Designing a Minibinder for YajD

A phenylalanine, set in a helix just after a proline, marks the binding site on the putative HNH nuclease YajD from Escherichia coli O6:H1. The binder is an 81-residue miniprotein with two helices. All structures and binding outcomes here are computer predictions, not measurements.

Target sequence: MAIIPKNYARLESGYREKALKIYPWVCGRCSREFVYSNLRELTVHHIDHDHTNNPEDGSNWELLCLYCHDHEHSKYTEADQYGTTVIAGEDAQKDVGEAKYNPFADLKAMMNKKK

Starting binder: SPPPPTPGELAAMEREFEAVIKRAERYFMRVWGRRLEEGERMLRQGASPEEAARFLREMLARLQRLFMKRIEEQRDLIANQ

Computed backbone of the complex, before any changes:
């Protein structure tokens, strides 16, 4: 007799285990750090808001604390409700200053020096 | 102690680790971009440039440490498979 419990609530939690394996346990928005004792407060946010889109490379997942997860959902589903779009007139123009400085390159350099 | 990996095993390990690095960089830059946006928001809300710069430096150091740790853990897992 095959014993496959009917745990419907667990069917889609597989992506949580995967996301927690590949990403640091830090809120992607506020940078709060998490440990085993409070890990249930760190959630997986689907970047495109489609919970059925779970690429195995994790490209559609972001880890957020409960507060930031709730705030991000409000922001994306109700973005124009407050008319306070992120000052879109001037700051929304793809200012790519962040793209010019790549601190991940510094991280890679630190890893190579440790060898 | 186990024998050293074959050349084929080394190549496979290297490809797997390159995927780890690529995935980590994509995610790191997204999270860091969010920190930059928060720093800009702080300035618009009246924080001094010094306060915003301190925030960003502290966040950068924290994120680099956490990402390095996770990447090293994944490297160790690959090496021990």

Mutations are always in the binder, and each variant is compared with the parent sequence, the best design so far.

Binder Arg23, in helix 1, touches target Ile22, while Met68, in helix 2, lies against target Leu107, Met110 and Met111. Does R23V/M68L retain, exceed or fall short of the parent sequence's binding? It is predicted to fall short and is dropped. Val23 meets target Tyr23 and Asp57, Leu68 misses target Met110, and binder Arg26 loses its salt bridge to Asp57. Either shorter side chain could be responsible.

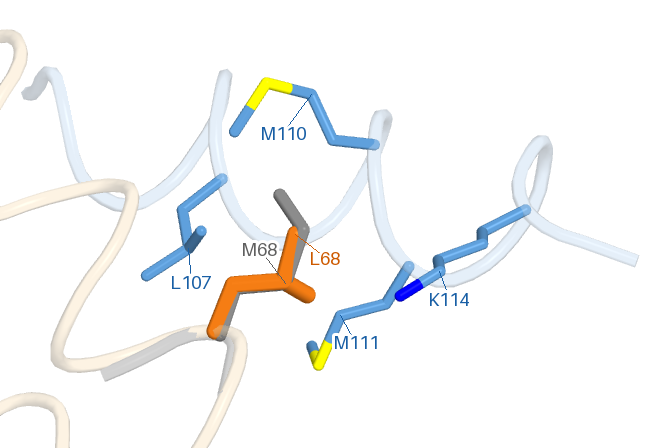
M68L beside target Leu107, Met110 and Met111, with the old side chain gray, the new one orange and target residues blue. Only one of the repeated predictions is pictured each time, with dashes for its possible hydrogen bonds; the description keeps to bonds found in a majority of the models.

Binder Arg62, in helix 2, hydrogen-bonds to the backbone of target Ser31. Is R62K predicted to improve on the parent sequence? No, the two are roughly equal, and the parent stays. Lys62 keeps that bond and also rests against Ser31, so either long, basic donor seems to serve.

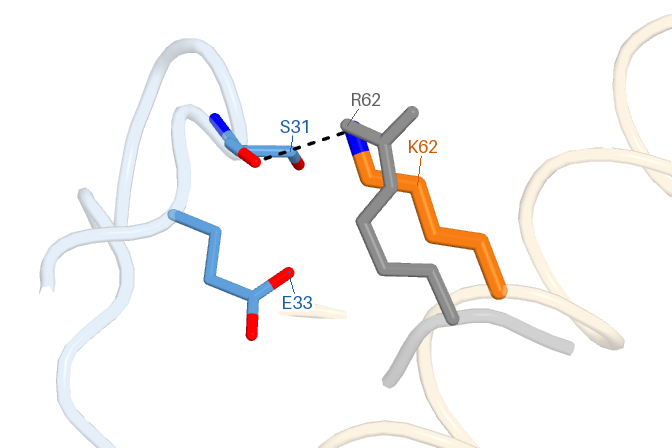
R62K with target Ser31 and Glu33.

Binder Lys22, in helix 1, has no steady target contact, and Arg62 still bonds to target Ser31. Does the K22D/R62K variant bind more tightly? Yes, it is predicted to, and it becomes the parent sequence. Lys62 keeps the backbone bond, while binder Arg34 and Arg35 gain hydrogen bonds to target Gly28 and Ser31, respectively. Since R62K alone is neutral, K22D probably matters, by itself or in combination. Asp22 has no steady partner, however, so no direct contact explains its effect.

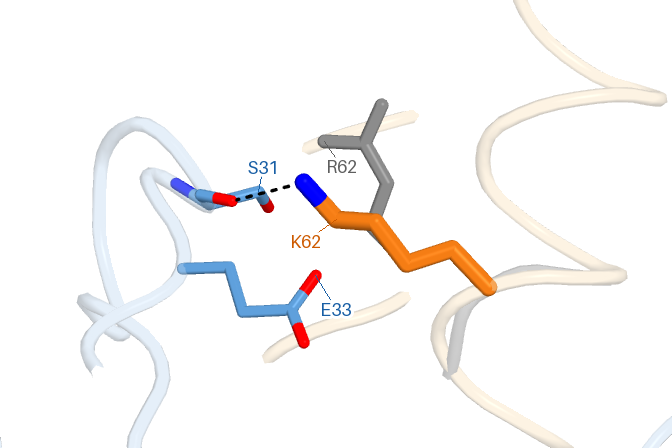
The R62K mutation of this pair, near target Ser31 and Glu33.

Binder Arg35, in helix 1, hydrogen-bonds to target Arg29 and Ser31 and touches Cys30; Leu63, in helix 2, only grazes target Val26. Does R35W/L63W strengthen the binder's hold? No, predicted binding stays roughly where it was, and neither mutation is kept. Trp63 spreads over target Pro24, Val26, Cys27 and Gly28, and both tryptophans bond to Ser31. Position 35 loses Arg29 and Cys30, though, and binder Met68 leaves target Met110 and Met111, so gains and losses may cancel.

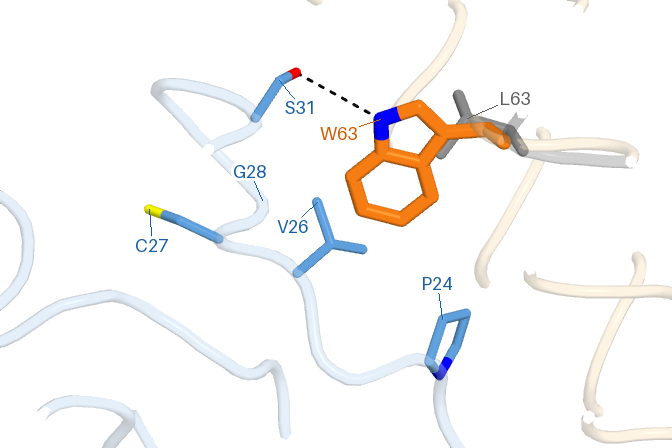
L63W among target Pro24, Val26, Cys27, Gly28 and Ser31.

Binder Arg34, in helix 1, forms a salt bridge with target Glu62, bonds to the Gly28 backbone and presses against the like-charged Arg29. In which direction does R34K shift affinity? In neither: predicted affinity is about unchanged, and the parent stays. Lys34 remains beside Arg29 but loses both polar links. New hydrogen bonds elsewhere, including one from binder Gly33 to target Gln93, may compensate.

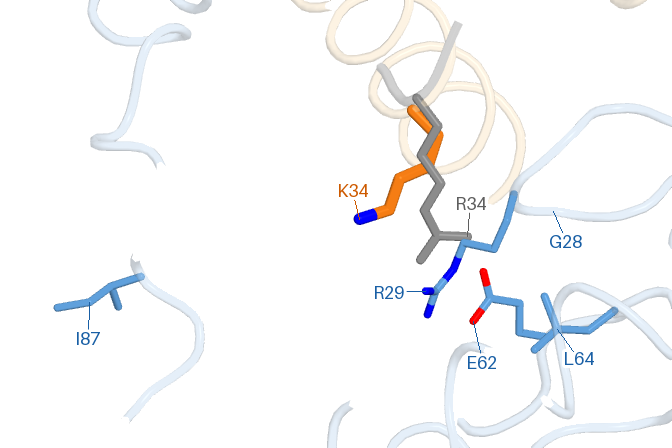
R34K with target Gly28, Arg29 and Glu62.

Binder Arg70, in helix 2, lies against target Ile22 and Tyr23 and bonds to the latter's backbone. After R70F, does binding go down? No, it is predicted to go up instead, and the mutation is carried forward. Phe70 covers target Ile22, Tyr23 and Pro24, while binder Tyr27 gains contact with Pro24 and bonds to the backbones of target Val26 and Gly28. An aromatic ring probably suits this largely nonpolar patch better than a charged group, enough to outweigh the lost hydrogen bond and salt bridges lost elsewhere.

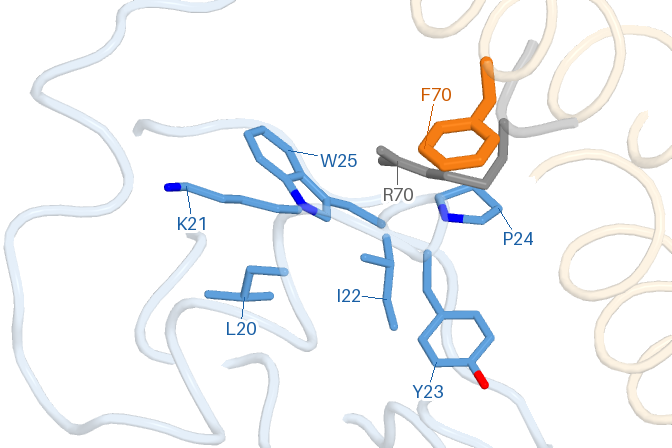
R70F beside target Ile22, Tyr23 and Pro24.

Binder Arg26, in helix 1, now only brushes target Asp57 and Ser59. Does R26H retain, exceed or fall short of the parent sequence's binding? It is predicted to retain it, and is not adopted. His26 makes no steady contact, suggesting that the arginine contributes little at this stage.

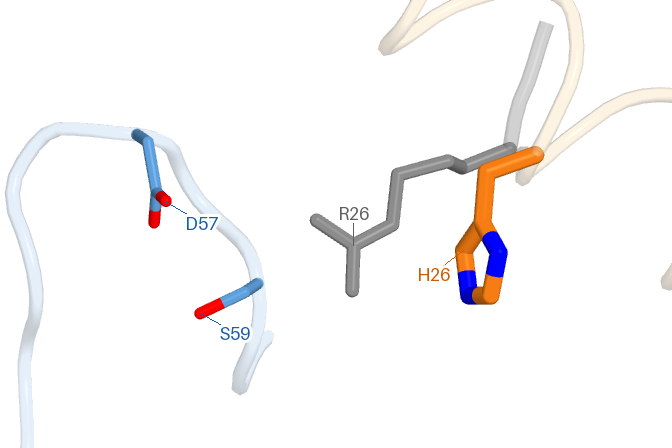
R26H with target Asp57 and Ser59.

Binder Glu40, in helix 1, lacks a steady partner, while Lys62 bonds to the backbone of target Ser31. Is E40R/K62Q predicted to be an improvement? No, it is roughly equal and is set aside. Arg40 pairs with target Glu98, and Gln62 keeps the Ser31 bond without a charge. The binder also shifts, taking its Ile21, Ala24 and Glu25 off target Phe104, which may offset the new salt bridge.

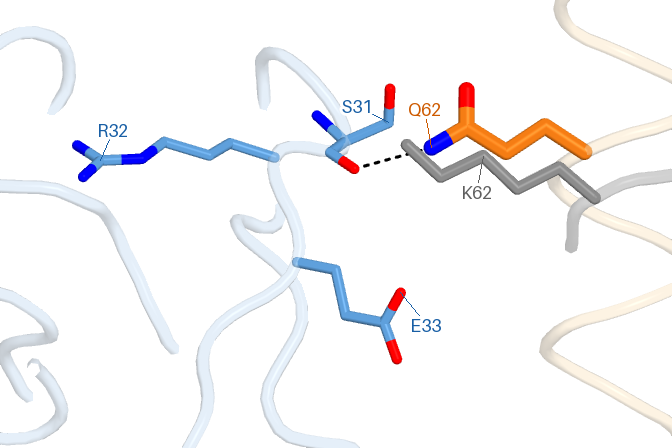
K62Q near target Ser31, Arg32 and Glu33.

Binder Ala79, near the end of helix 2, makes no lasting contact with the target. Does the A79F variant bind more tightly? Yes, slightly, in the prediction, and it becomes the parent sequence. Phe79 has no steady partner either, but the binder repositions: its Asp22 and Glu25 reach target Lys108, its Phe28 meets target Pro24, and part of helix 1 leaves target Phe104. Any benefit seems indirect, and since a similar shift accompanies E40R/K62Q without a gain, the cause is unclear.

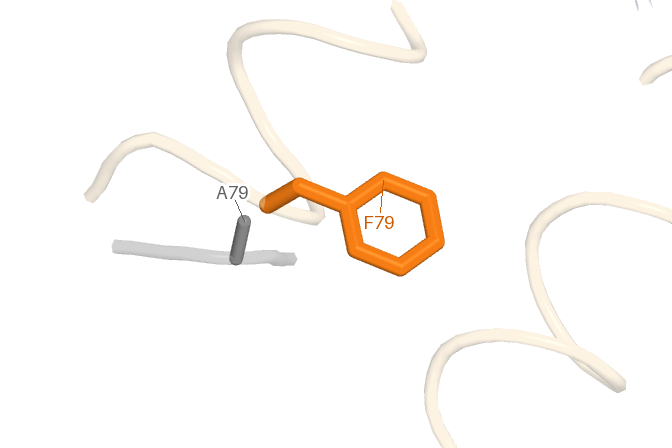
A79F, with no target residue close enough to draw.

In helix 2, binder Gln64 bonds to the backbone of target Pro103 and touches Phe104 and Leu107, while binder Arg65 pairs with target Glu33. Does Q64K/R65K strengthen the hold? No, modelled binding hardly moves, and the parent stays. The hydrogen bond and salt bridge disappear, but Lys64 lies along Pro103, Phe104 and Leu107, where its hydrocarbon stem may make up the difference.

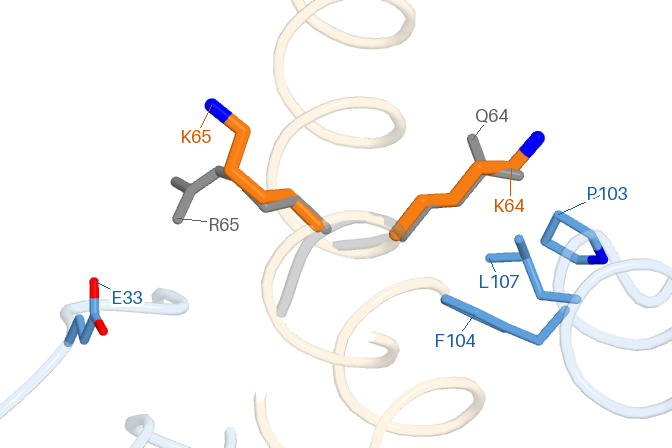
Q64K/R65K with target Glu33, Pro103, Phe104 and Leu107.

Binder Arg35 bonds to the backbone of target Arg29 and touches Cys30. Which way does R35Q move affinity? Neither way, by the prediction, so Arg35 remains. Gln35 loses Cys30 but preserves the backbone bond, suggesting that a neutral donor is enough here.

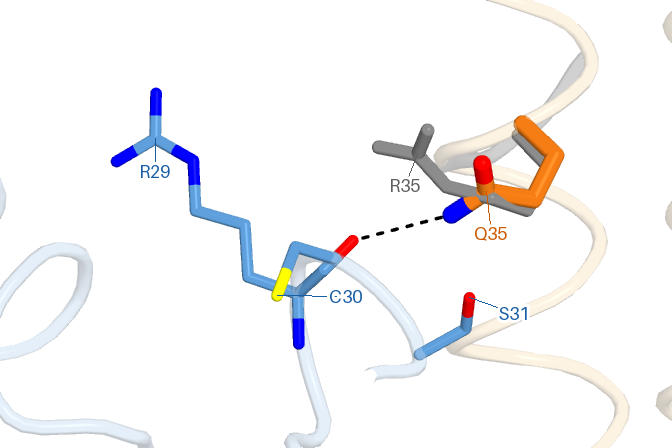
R35Q beside target Arg29, Cys30 and Ser31.

Binder Gly33, in helix 1, has no stable target contact. Does binding fall after G33S? No, it is predicted to stay level, and the glycine is kept. Ser33 reaches Asp95 in a target loop, apparently too modest a contact to matter.

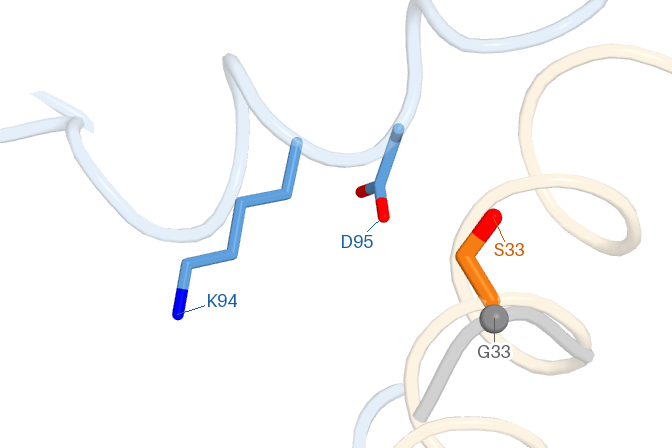
G33S near target Lys94 and Asp95.

Binder Leu66, in helix 2, rests against target Val26 and Glu33. Does L66R match, exceed or fall short of the parent sequence? It matches it in predicted binding and is not kept. The binder shifts, but Arg66 touches the same residues, forming no salt bridge with Glu33. Its long stem probably stands in for leucine.

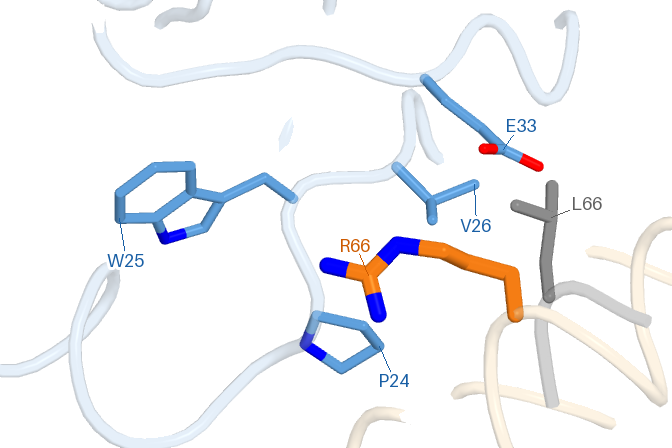
L66R with target Pro24, Trp25, Val26 and Glu33.

Binder Trp32, in helix 1, sits against target Pro103. Is W32F expected to be an improvement? No, it comes out about equal, and the tryptophan stays. Phe32 keeps Pro103 and adds target Val96 and Tyr101. Either ring seems able to cover the proline, and the extra neighbours bring no clear benefit.

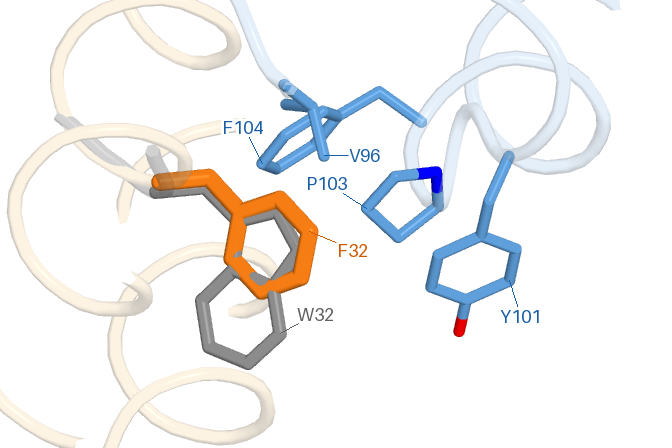
W32F among target Val96, Tyr101, Pro103 and Phe104.

In helix 1, binder Ile21 now touches target Lys108 and Asn112, while binder Arg34 still links to target Gly28 and Glu62 beside the positive Arg29. Does I21L/R34F bind more tightly? Yes, predicted binding is slightly tighter, and both mutations are kept. Leu21 has the same partners as before. Phe34 lies against target Arg29 and Val96, and binder Arg30 takes over the Glu62 salt bridge, though it too comes close to Arg29. Trading a charge for a ring may help, but neither mutation is tested alone.

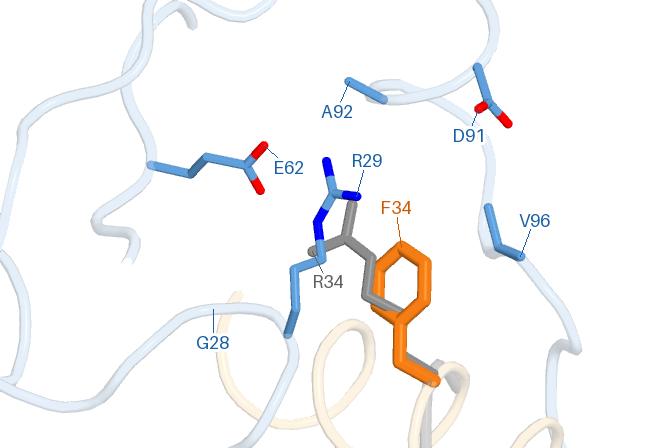
R34F with target Arg29, Glu62 and Val96.

The best design overall carries I21L/K22D/R34F/R62K/R70F/A79F and is predicted to bind far better than the starting binder.

Final sequence: SPPPPTPGELAAMEREFEAVLDRAERYFMRVWGFRLEEGERMLRQGASPEEAARFLREMLAKLQRLFMKFIEEQRDLIFNQ

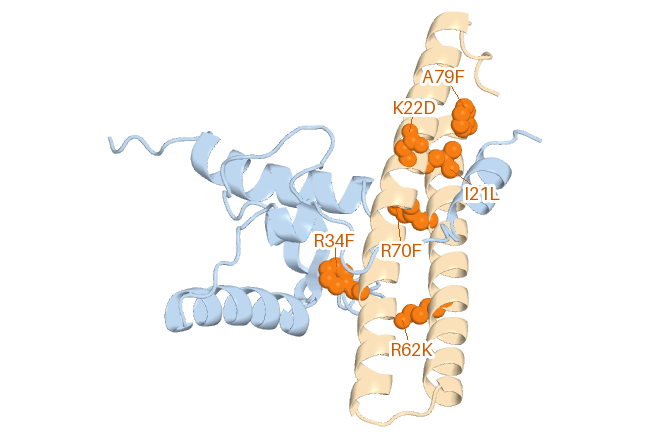
The final complex, with the target pale blue, the binder pale orange and side chains that differ from the start as orange spheres.

The predictions favor nonpolar cover for two parts of YajD. Around target Ile22, Tyr23 and Pro24, they favor an aromatic ring at binder position 70, the clearest gain from a single mutation, supported by Tyr27 and its bonds to the target backbone. Target Pro103, Phe104, Leu107 and Met111 are covered by aromatic and aliphatic binder residues, including Phe28, Trp32, Leu60, Phe67 and Met68.

Around these patches, the favored design places acidic residues at binder positions 22 and 25 opposite target Lys108, and hydrogen-bond donors, apparently charged or neutral, at 35 and 62 opposite target Arg29 and Ser31. Leu21 with Phe34, and Phe79 away from the interface, bring small predicted gains. The predictions argue against shortening binder Arg23 and Met68 together, and against assuming that extra bulk or another salt bridge will help when existing contacts are lost in exchange.